Interviewer: What is the target?

Designer: An archaeal class I SAM-dependent methyltransferase, possibly just one domain. The nanobody sits against a helix and a nearby strand.

Interviewer: The target sequence is MDYDIIFNSYNSLHEEEQLKKLDLISAFLKVNKSDKLLDIGSGTGISTDFFDCFSVGIDPSFNMLRLSKGYRINAFAESLPFKDNSFDIILALTSIHNFNNVDLAIEEIKRISKTNSKIVITLLKKSPKFSSIKKKLLSNFKFKTLEEERDVIFYKI

The starting nanobody is EVQLQESGGGLVQAGGSLRLSCAASGSDFSLLPFGWYRQAPGKQREVVAVISIAGSTAYVDSVKGRFTISRDNAKNTVYLQMNSLKPEDTAVYYCNVQEFGNQDGEEWGKGTLVTVSS

Predicted complex (target, then binder):
Amino acid sequence: MDYDIIFNSYNSLHEEEQLKKLDLISAFLKVNKSDKLLDIGSGTGISTDFFDCFSVGIDPSFNMLRLSKGYRINAFAESLPFKDNSFDIILALTSIHNFNNVDLAIEEIKRISKTNSKIVITLLKKSPKFSSIKKKLLSNFKFKTLEEERDVIFYKI
Amino acid sequence: EVQLQESGGGLVQAGGSLRLSCAASGSDFSLLPFGWYRQAPGKQREVVAVISIAGSTAYVDSVKGRFTISRDNAKNTVYLQMNSLKPEDTAVYYCNVQEFGNQDGEEWGKGTLVTVSS
């Protein structure tokens, strides 16, 4: 099977799911053109490019970043290559269950987030790590939650 | 631009039902996501339910399984069906529409009061 066909097929299925979540998030997340947005686990960049502001995508997968456009960095959530208090908006859509160390990633998210930053993290309900990650998120942030078909959306806005 | 008008609020006994309507005018309704919010006395306004352009929905945990958000593009109307109402559902309910893409284009209705007696 052609390498490009495999990646295009994965990309199409993943993009459709991400677009559904982004469409929902757009109903309550207010984004200004002057905001700086970090998209953690950005994959092909659909979530990174969805909002009209300066945005940066982070993903540890070189192949996923190769399919994306715009400003992208190959990095892990546990060691973000940014200064303290850099971002107004943090997104992590269906990505946190794949992090190597959720505690370290949360500390990095806190470090690079500005005061009064907006944070939206979605967590797949079927993940075996769901309960443990949910506890970590609620103990570290004053999140509210919304439940959609596949994920719980944790948000602070 | 977009104008929102809520209706359907009122006084209801616990366990009862109400259906809220939000009529939208002044823009292409089918291209907009919508939300229902509520604000109880002394509390911050919170998201109750949202509906995307494509019709996907999400709910706050406290109303999941009791409330249903829906849209009728032919009538330019968003609904909130509220079943099994509890006294803690007492609040002013607001319809909200947000932004085309990443632009700030938020509009709110004036709100409709729902009072659930025990």
């Amino acid at each position: 099977m052609d390498y490009d066909i495999i990646f295009n097929s994965y990309n199409s299925l993943h993009e459709e799911e991400q677009l559904k979540k982004l469409d929902l998030i757009s109903a309550f997340l207010k984004v200004n053109k002057s905001d700086k947005l970090l998209d953690i686990g950005s994959g092909t960049g659909i979530s990174t490019d969805f909002f009209d502001c300066f945005s940066v995508g982070i993903d540890p997968s070189f192949n996923m970043l190769r399919l994306s456009k715009g400003y992208r960095i190959n990095a892990f959530a546990e060691s973000l290559p940014f200064k303290d208090n850099s971002f107004d908006i943090i997104l992590a859509l269906t990505s946190i269950h794949n992090f190597n160390n959720v505690d370290l990633a949360i500390e990095e998210i806190k470090r690079i987030s500005k005061t009064n930053s907006k944070i939206v993290i979605t967590l797949l309900k079927k993940s075996p790590k769901f309960s443990s990650i949910k506890k970590k998120l609620l103990s570290n942030f004053k999140f509210k939650t919304l439940e959609e078909e596949r994920d719980v959306i944790f948000y602070k806005i | 631009e977009v104008q929102l008008q809520e209706s359907g609020g009122g006084l209801v006994q616990a366990g009862g039902s109400l259906r809220l309507s939000c009529a939208a005018s002044g823009s292409d309704f089918s291209l907009l996501p919508f939300g229902w919010y509520r604000q109880a006395p002394g509390k911050q306004r919170e998201v109750v339910a949202v509906i995307s352009i494509a019709g996907s929905t999400a709910y706050v945990d406290s109303v999941k399984g009791r409330f249903t958000i829906s849209r009728d593009n032919a009538k330019n109307t968003v609904y909130l069906q509220m079943n099994s109402l509890k006294p803690e559902d007492t609040a002013v309910y607001y319809c909200n529409v947000q932004e085309f893409g990443n632009q700030d284009g938020e509009e709110w209705g004036k709100g409709t009061l729902v009072t659930v007696s025990s």

Where do they meet?

Designer: Numbering each chain sequentially, CDR2 covers target Asp23, Leu24 and Ala27 on the helix and reaches Glu147 on the strand, while CDR3 touches target Phe28 and Lys30. All structures and outcomes here come from computation, not experiment. Each variant is compared with the template, the best design so far.

Interviewer: Binder Gln98 rests on target Phe28, and binder Asp104 forms a salt bridge with Lys30. What does Gln98→Ile + Asp104→Gly do to the complex?

Designer: It is predicted to weaken it greatly, leaving no reliable pose. Losing the charge pair may matter, but neither swap is isolated.

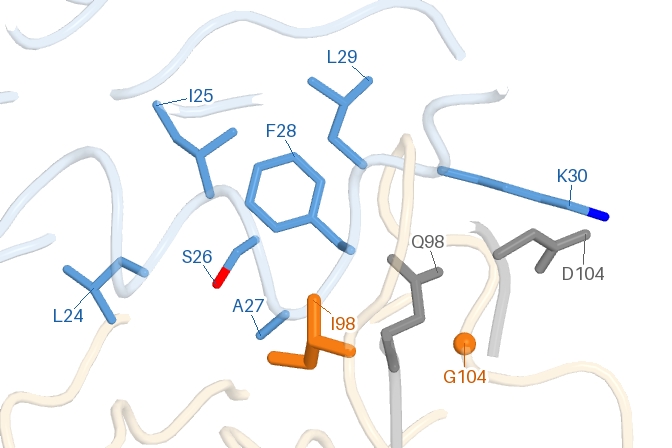
Gln98→Ile + Asp104→Gly overlaid on the template's pose near target Phe28 and Lys30, with old side chains gray, new ones orange and target residues blue. Dashes in these pictures mark polar contacts in a single prediction; the text goes by what most predictions agree on, which may be fewer bonds.

Interviewer: Binder Thr57 grazes target Leu24 and Glu147 to Glu149. Does Thr57→Asn make a weaker binder?

Designer: Not weaker, just equivalent in the prediction. Asparagine also only brushes the surface, so little seems at stake.

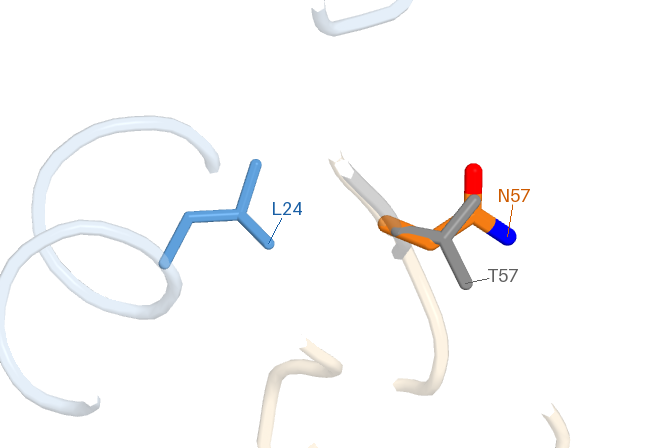
Thr57→Asn beside target Leu24.

Interviewer: Binder Ser52 hydrogen-bonds to target Asp23 and lies against Leu24. Predict the outcome of Ser52→Gly.

Designer: Binding is predicted to be favoured, and this becomes the template. Glycine loses the hydrogen bond, while binder Gln103 gains contact with target Asn32. Perhaps the nanobody settles differently; the local contacts don't explain the gain.

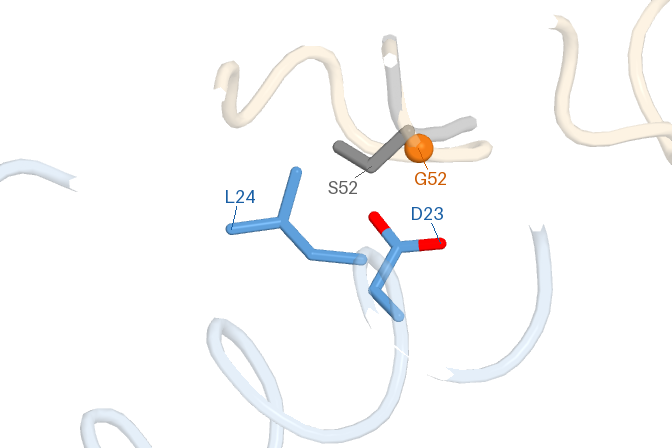
Ser52→Gly beside target Asp23 and Leu24.

Interviewer: Binder Ala58 sits against target Leu24 and Glu148, while binder Asn102 has no steady partner. Could Ala58→Asp + Asn102→Lys weaken the interaction?

Designer: Yes, severely by prediction, and no dependable pose emerges. A carboxylate between a leucine and a glutamate is a plausible culprit, though the lysine may contribute.

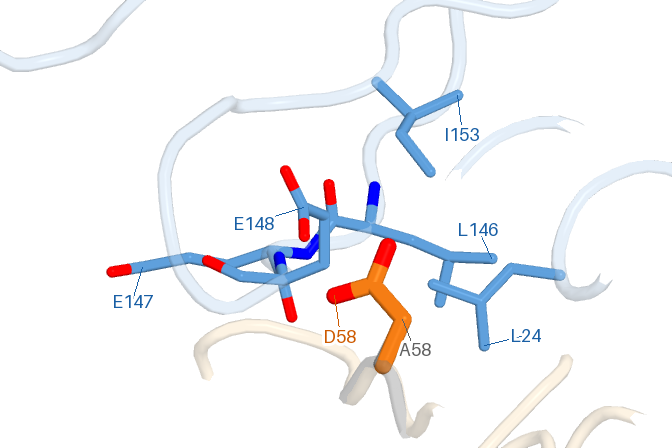
Ala58→Asp overlaid on the template's pose near target Leu24 and Glu148.

Interviewer: Binder Tyr59 makes a backbone-to-backbone hydrogen bond with target Glu147. What does Tyr59→Pro + Asn102→Ser do?

Designer: It weakens predicted binding sharply. The bond disappears, binder Val47 leaves target Leu146, and Ser102 finds no partner. Proline has no amide hydrogen and restricts the backbone, which probably spoils the strand pairing, although two things change at once.

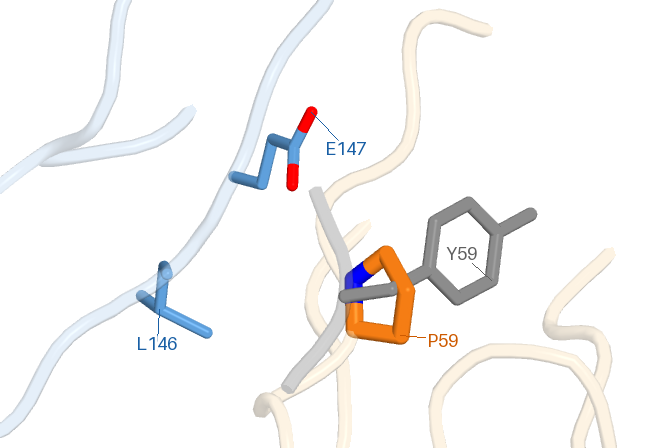
Tyr59→Pro beside target Leu146 and Glu147.

Interviewer: Does Asn102→Phe alone, at that unengaged position, make a weaker binder?

Designer: Yes, it is predicted to be weaker. The ring finds no lasting contact, and binder Phe100 loses target Phe51, so the swap may disturb CDR3's shape.

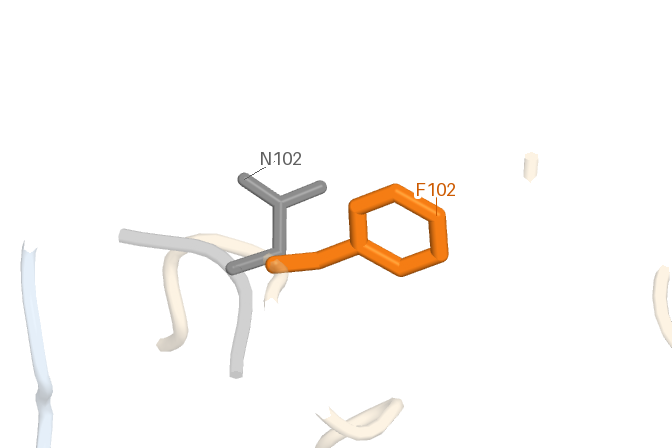
Asn102→Phe, with no target residue near enough to draw.

Interviewer: Binder Ile53 hydrogen-bonds to target Asp23 through its backbone. Predict the outcome of Ile53→Lys.

Designer: The modelled complex is favoured, giving a new template. The backbone bond stays, and binder Gln98 gains contact with target Phe28. Positive charge may suit the acidic neighbour, but no salt bridge appears.

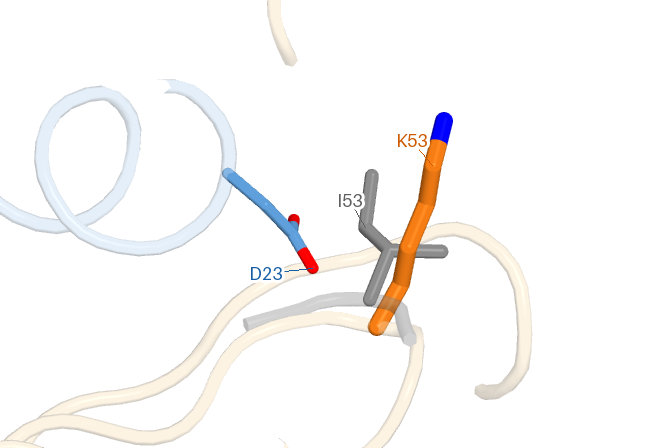
Ile53→Lys beside target Asp23.

Interviewer: Binder Pro33 touches target Ala27, and binder Lys53 holds that backbone bond. Could Pro33→Tyr + Lys53→Ile weaken the interaction?

Designer: Unlikely; predicted binding strengthens, and both carry forward. Tyr33 spreads over target Asp23, Ser26 and Ala27, while binder Ile53 and Phe100 reach target Tyr3. Broader coverage of the helix probably helps, though the swaps share the credit.

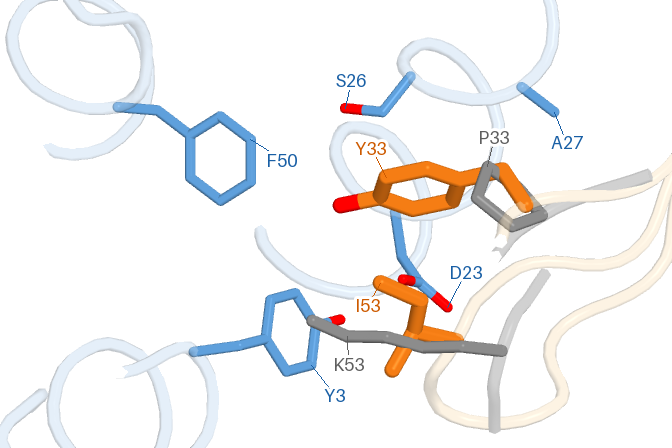
Pro33→Tyr + Lys53→Ile near target Tyr3, Asp23, Ser26 and Ala27.

Interviewer: With Tyr33 on that helix and binder Val50 against target Ala27 and Leu146, what does Tyr33→His + Val50→Glu do?

Designer: It greatly weakens the modelled complex. Histidine hydrogen-bonds to target Ser26 and the Asp23 backbone, but Glu50 loses Ala27. Charge in a nonpolar patch could be costly, as could the smaller ring.

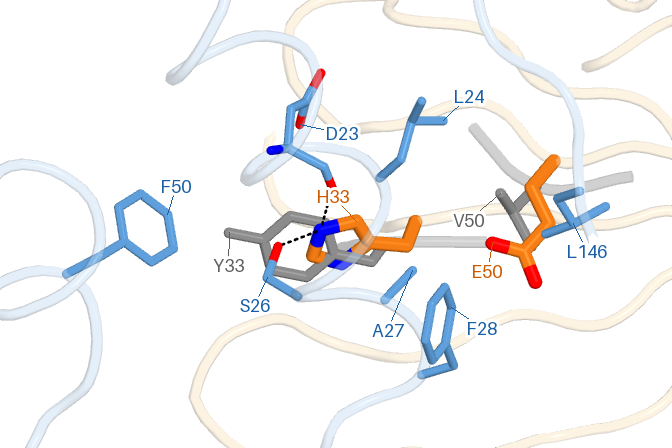
Tyr33→His + Val50→Glu near target Asp23, Ser26, Ala27 and Leu146.

Interviewer: Binder Gln103 leans on target Asn32. Is Gln103→Leu a weaker binder?

Designer: It is predicted to be about equal. Leucine keeps that contact, which apparently needs no polar side chain.

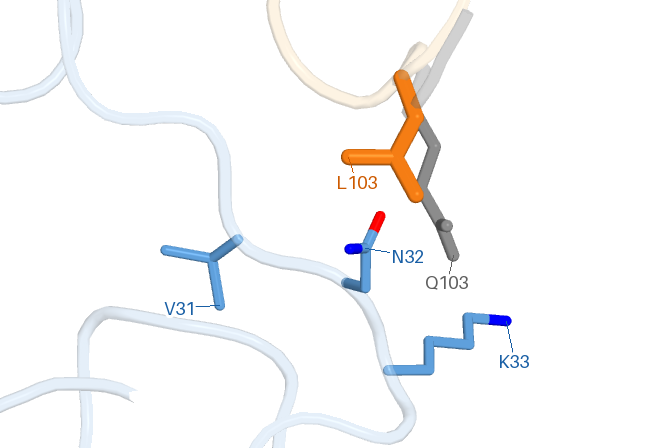
Gln103→Leu beside target Val31, Asn32 and Lys33.

Interviewer: Tyr33 still spans the helix, and binder Ile51 just brushes target Ala27. Predict the outcome of Tyr33→Lys + Ile51→Ser.

Designer: Binding is predicted to be strongly disfavoured. Lysine hydrogen-bonds to target Ser26 but gives up Asp23, and Ser51 has no steady contact. The missing ring may be responsible, or losing an isoleucine that usually supports the nanobody's core.

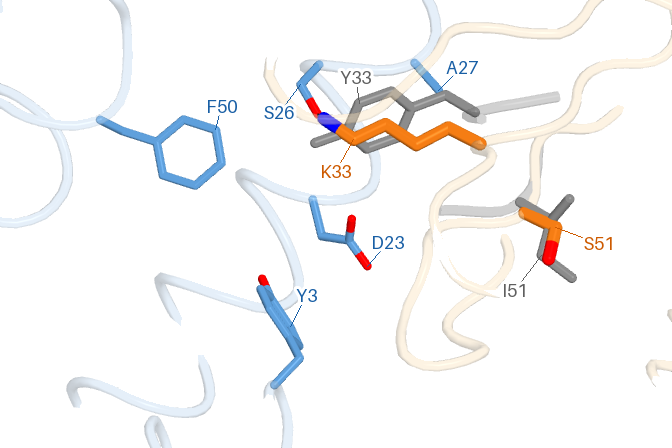
Tyr33→Lys + Ile51→Ser near target Asp23, Ser26 and Ala27.

Interviewer: Binder Gly52 hardly reaches target Asp23 and Leu24, and binder Gly101 has no regular partner. Could Gly52→Ser + Gly101→Arg weaken the interaction?

Designer: Unlikely; it is expected to strengthen it, and this becomes the template. Arginine hydrogen-bonds to the backbone of target Asp49 and Phe50 and rests on Asp52, despite nearby Lys69. Binder Ser52 and Tyr33 both hydrogen-bond to Asp23. Arginine's reach into an acidic loop looks useful, but its share isn't isolated.

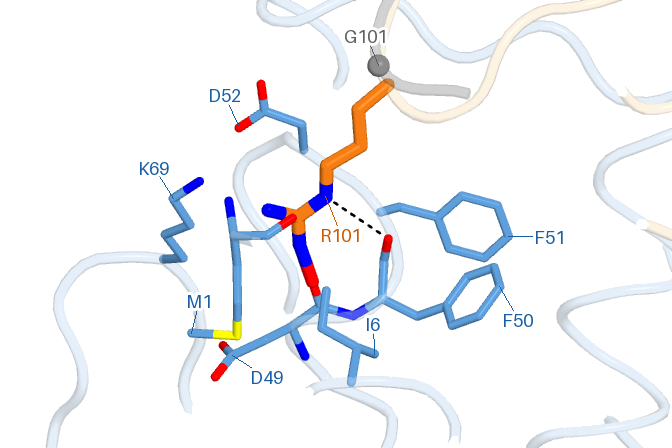
Gly101→Arg near target Asp49, Phe50, Asp52 and Lys69.

Interviewer: Tyr33 now both covers the helix and bonds to target Asp23. What does Tyr33→Val do?

Designer: Predicted binding falls steeply. Valine retains only target Ala27, and binder Leu31 and Ala54 lose target Tyr3 and Phe7. This single swap suggests that tyrosine's reach, and perhaps its hydroxyl, matters.

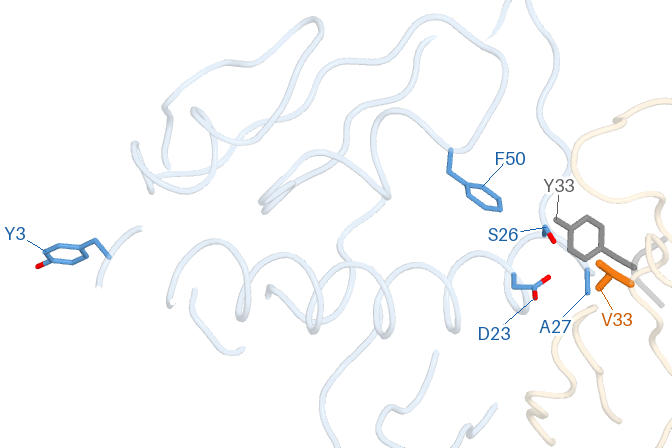
Tyr33→Val near target Asp23, Ser26 and Ala27.

Interviewer: Binder Gln103 now touches target Asn32 and hydrogen-bonds with Lys30 and the Lys33 backbone. Does Gln103→Phe weaken binding?

Designer: The prediction is essentially unchanged. The ring lies along target Lys30, Val31 and Asn32, perhaps offsetting the lost hydrogen bonds.

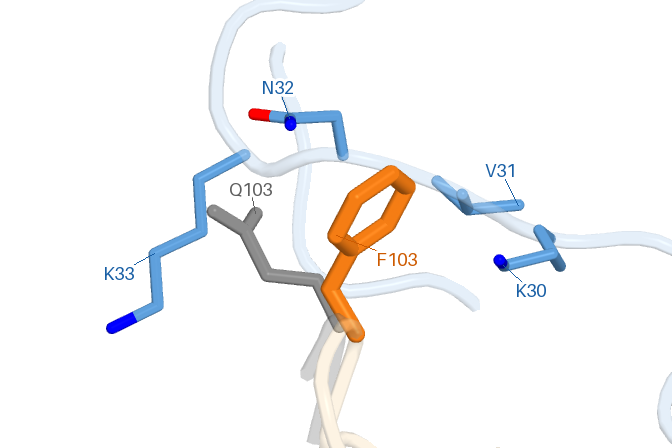
Gln103→Phe along target Lys30 to Lys33.

Interviewer: Binder Phe100 rests against target Tyr3. Predict the outcome of Phe100→Ile.

Designer: The computed complex is heavily disfavoured. Isoleucine makes no stable contact, and binder Leu31 and Ile53 also lose Tyr3. The aromatic ring seems to hold that cluster together.

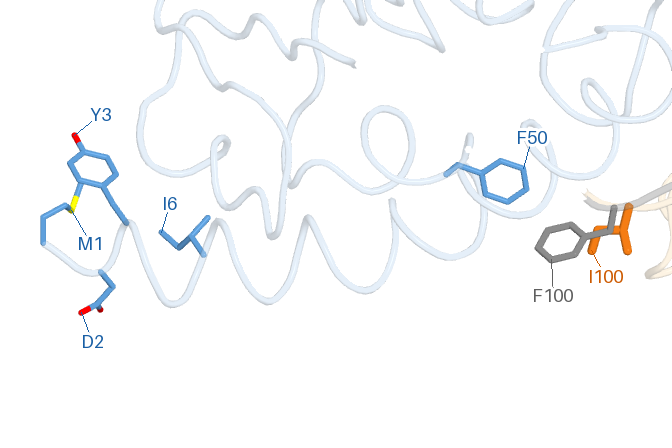
Phe100→Ile near target Tyr3, Ile6 and Phe50.

Interviewer: Binder Ser56 contacts target Leu24. Could Ser56→Asp weaken the interaction?

Designer: Unlikely; predicted strength stays similar. Aspartate only skims target Lys20 and Leu24, suggesting a forgiving edge position.

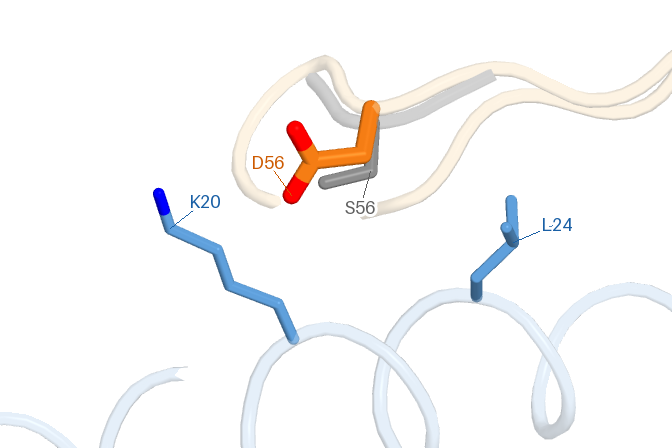
Ser56→Asp beside target Lys20 and Leu24.

Interviewer: Binder Thr57 still grazes target Leu24, Glu147 and Glu148. What does Thr57→Asp do?

Designer: Nothing notable to predicted binding. Like asparagine, it stays at the margin, probably too far out for the glutamates to repel it much.

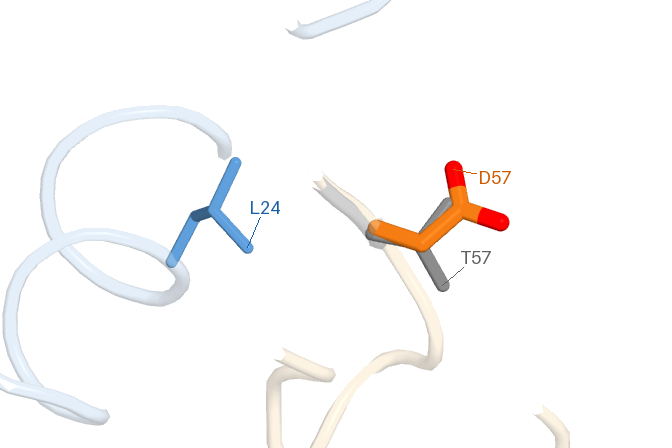
Thr57→Asp beside target Leu24.

Interviewer: Binder Ser52 bonds to target Asp23 and nestles against Leu24. Does Ser52→Thr make a weaker binder?

Designer: Yes, far weaker in the prediction. Threonine keeps those contacts, but binder Leu31, Val50 and Ala54 lose target Tyr3, Leu24 and Phe7 respectively. Since glycine and serine both fit, the extra methyl probably crowds a tight spot.

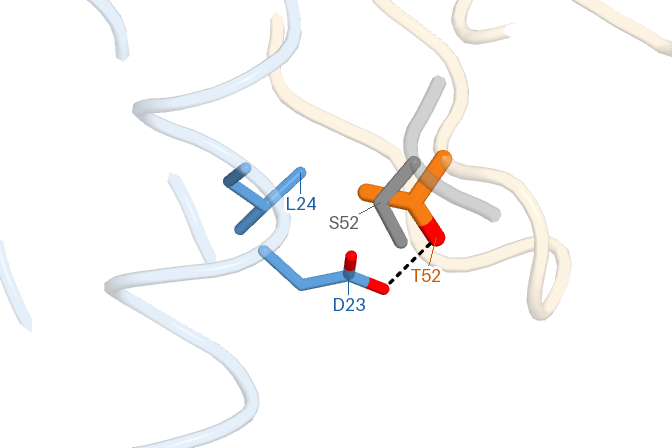
Ser52→Thr beside target Asp23 and Leu24.

Interviewer: Which design comes out best overall?

Designer: The template from Gly52→Ser + Gly101→Arg, with a confidently modelled interface and far better predicted binding than the start. Its only net swaps are Pro33→Tyr + Gly101→Arg, giving EVQLQESGGGLVQAGGSLRLSCAASGSDFSLLYFGWYRQAPGKQREVVAVISIAGSTAYVDSVKGRFTISRDNAKNTVYLQMNSLKPEDTAVYYCNVQEFRNQDGEEWGKGTLVTVSS

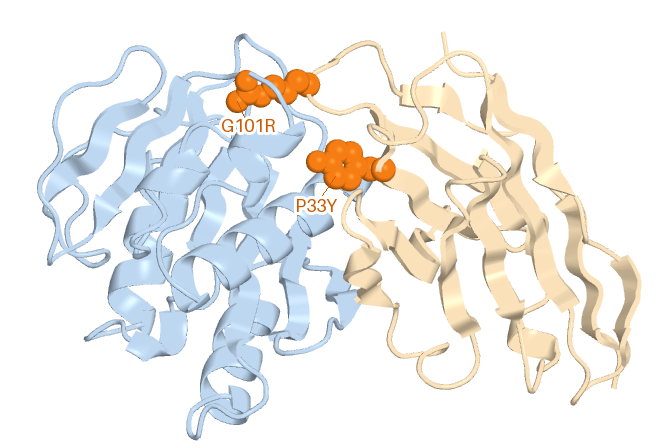
The final complex, target pale blue and binder pale orange, with side chains that differ from the start as orange spheres.

Interviewer: So what does this target want from a binder?

Designer: The predictions favour tyrosine at binder position 33 and a very small residue at 52, both facing the helix around target Asp23, plus an aromatic ring at 100 against target Tyr3. Arginine at 101 appears to suit the loop around target Asp49. With less certainty, since the evidence comes from paired swaps, they favour nonpolar residues at binder 50 and 58, a backbone at 59 free to pair with target Glu147, and keeping Gln98, Asp104 and Ile51. Binder positions 56, 57 and 103 tolerate the alternatives tried. The predictions argue against valine at 33, threonine at 52, isoleucine at 100 and phenylalanine at 102, and probably against acids at 50 or 58 and proline at 59.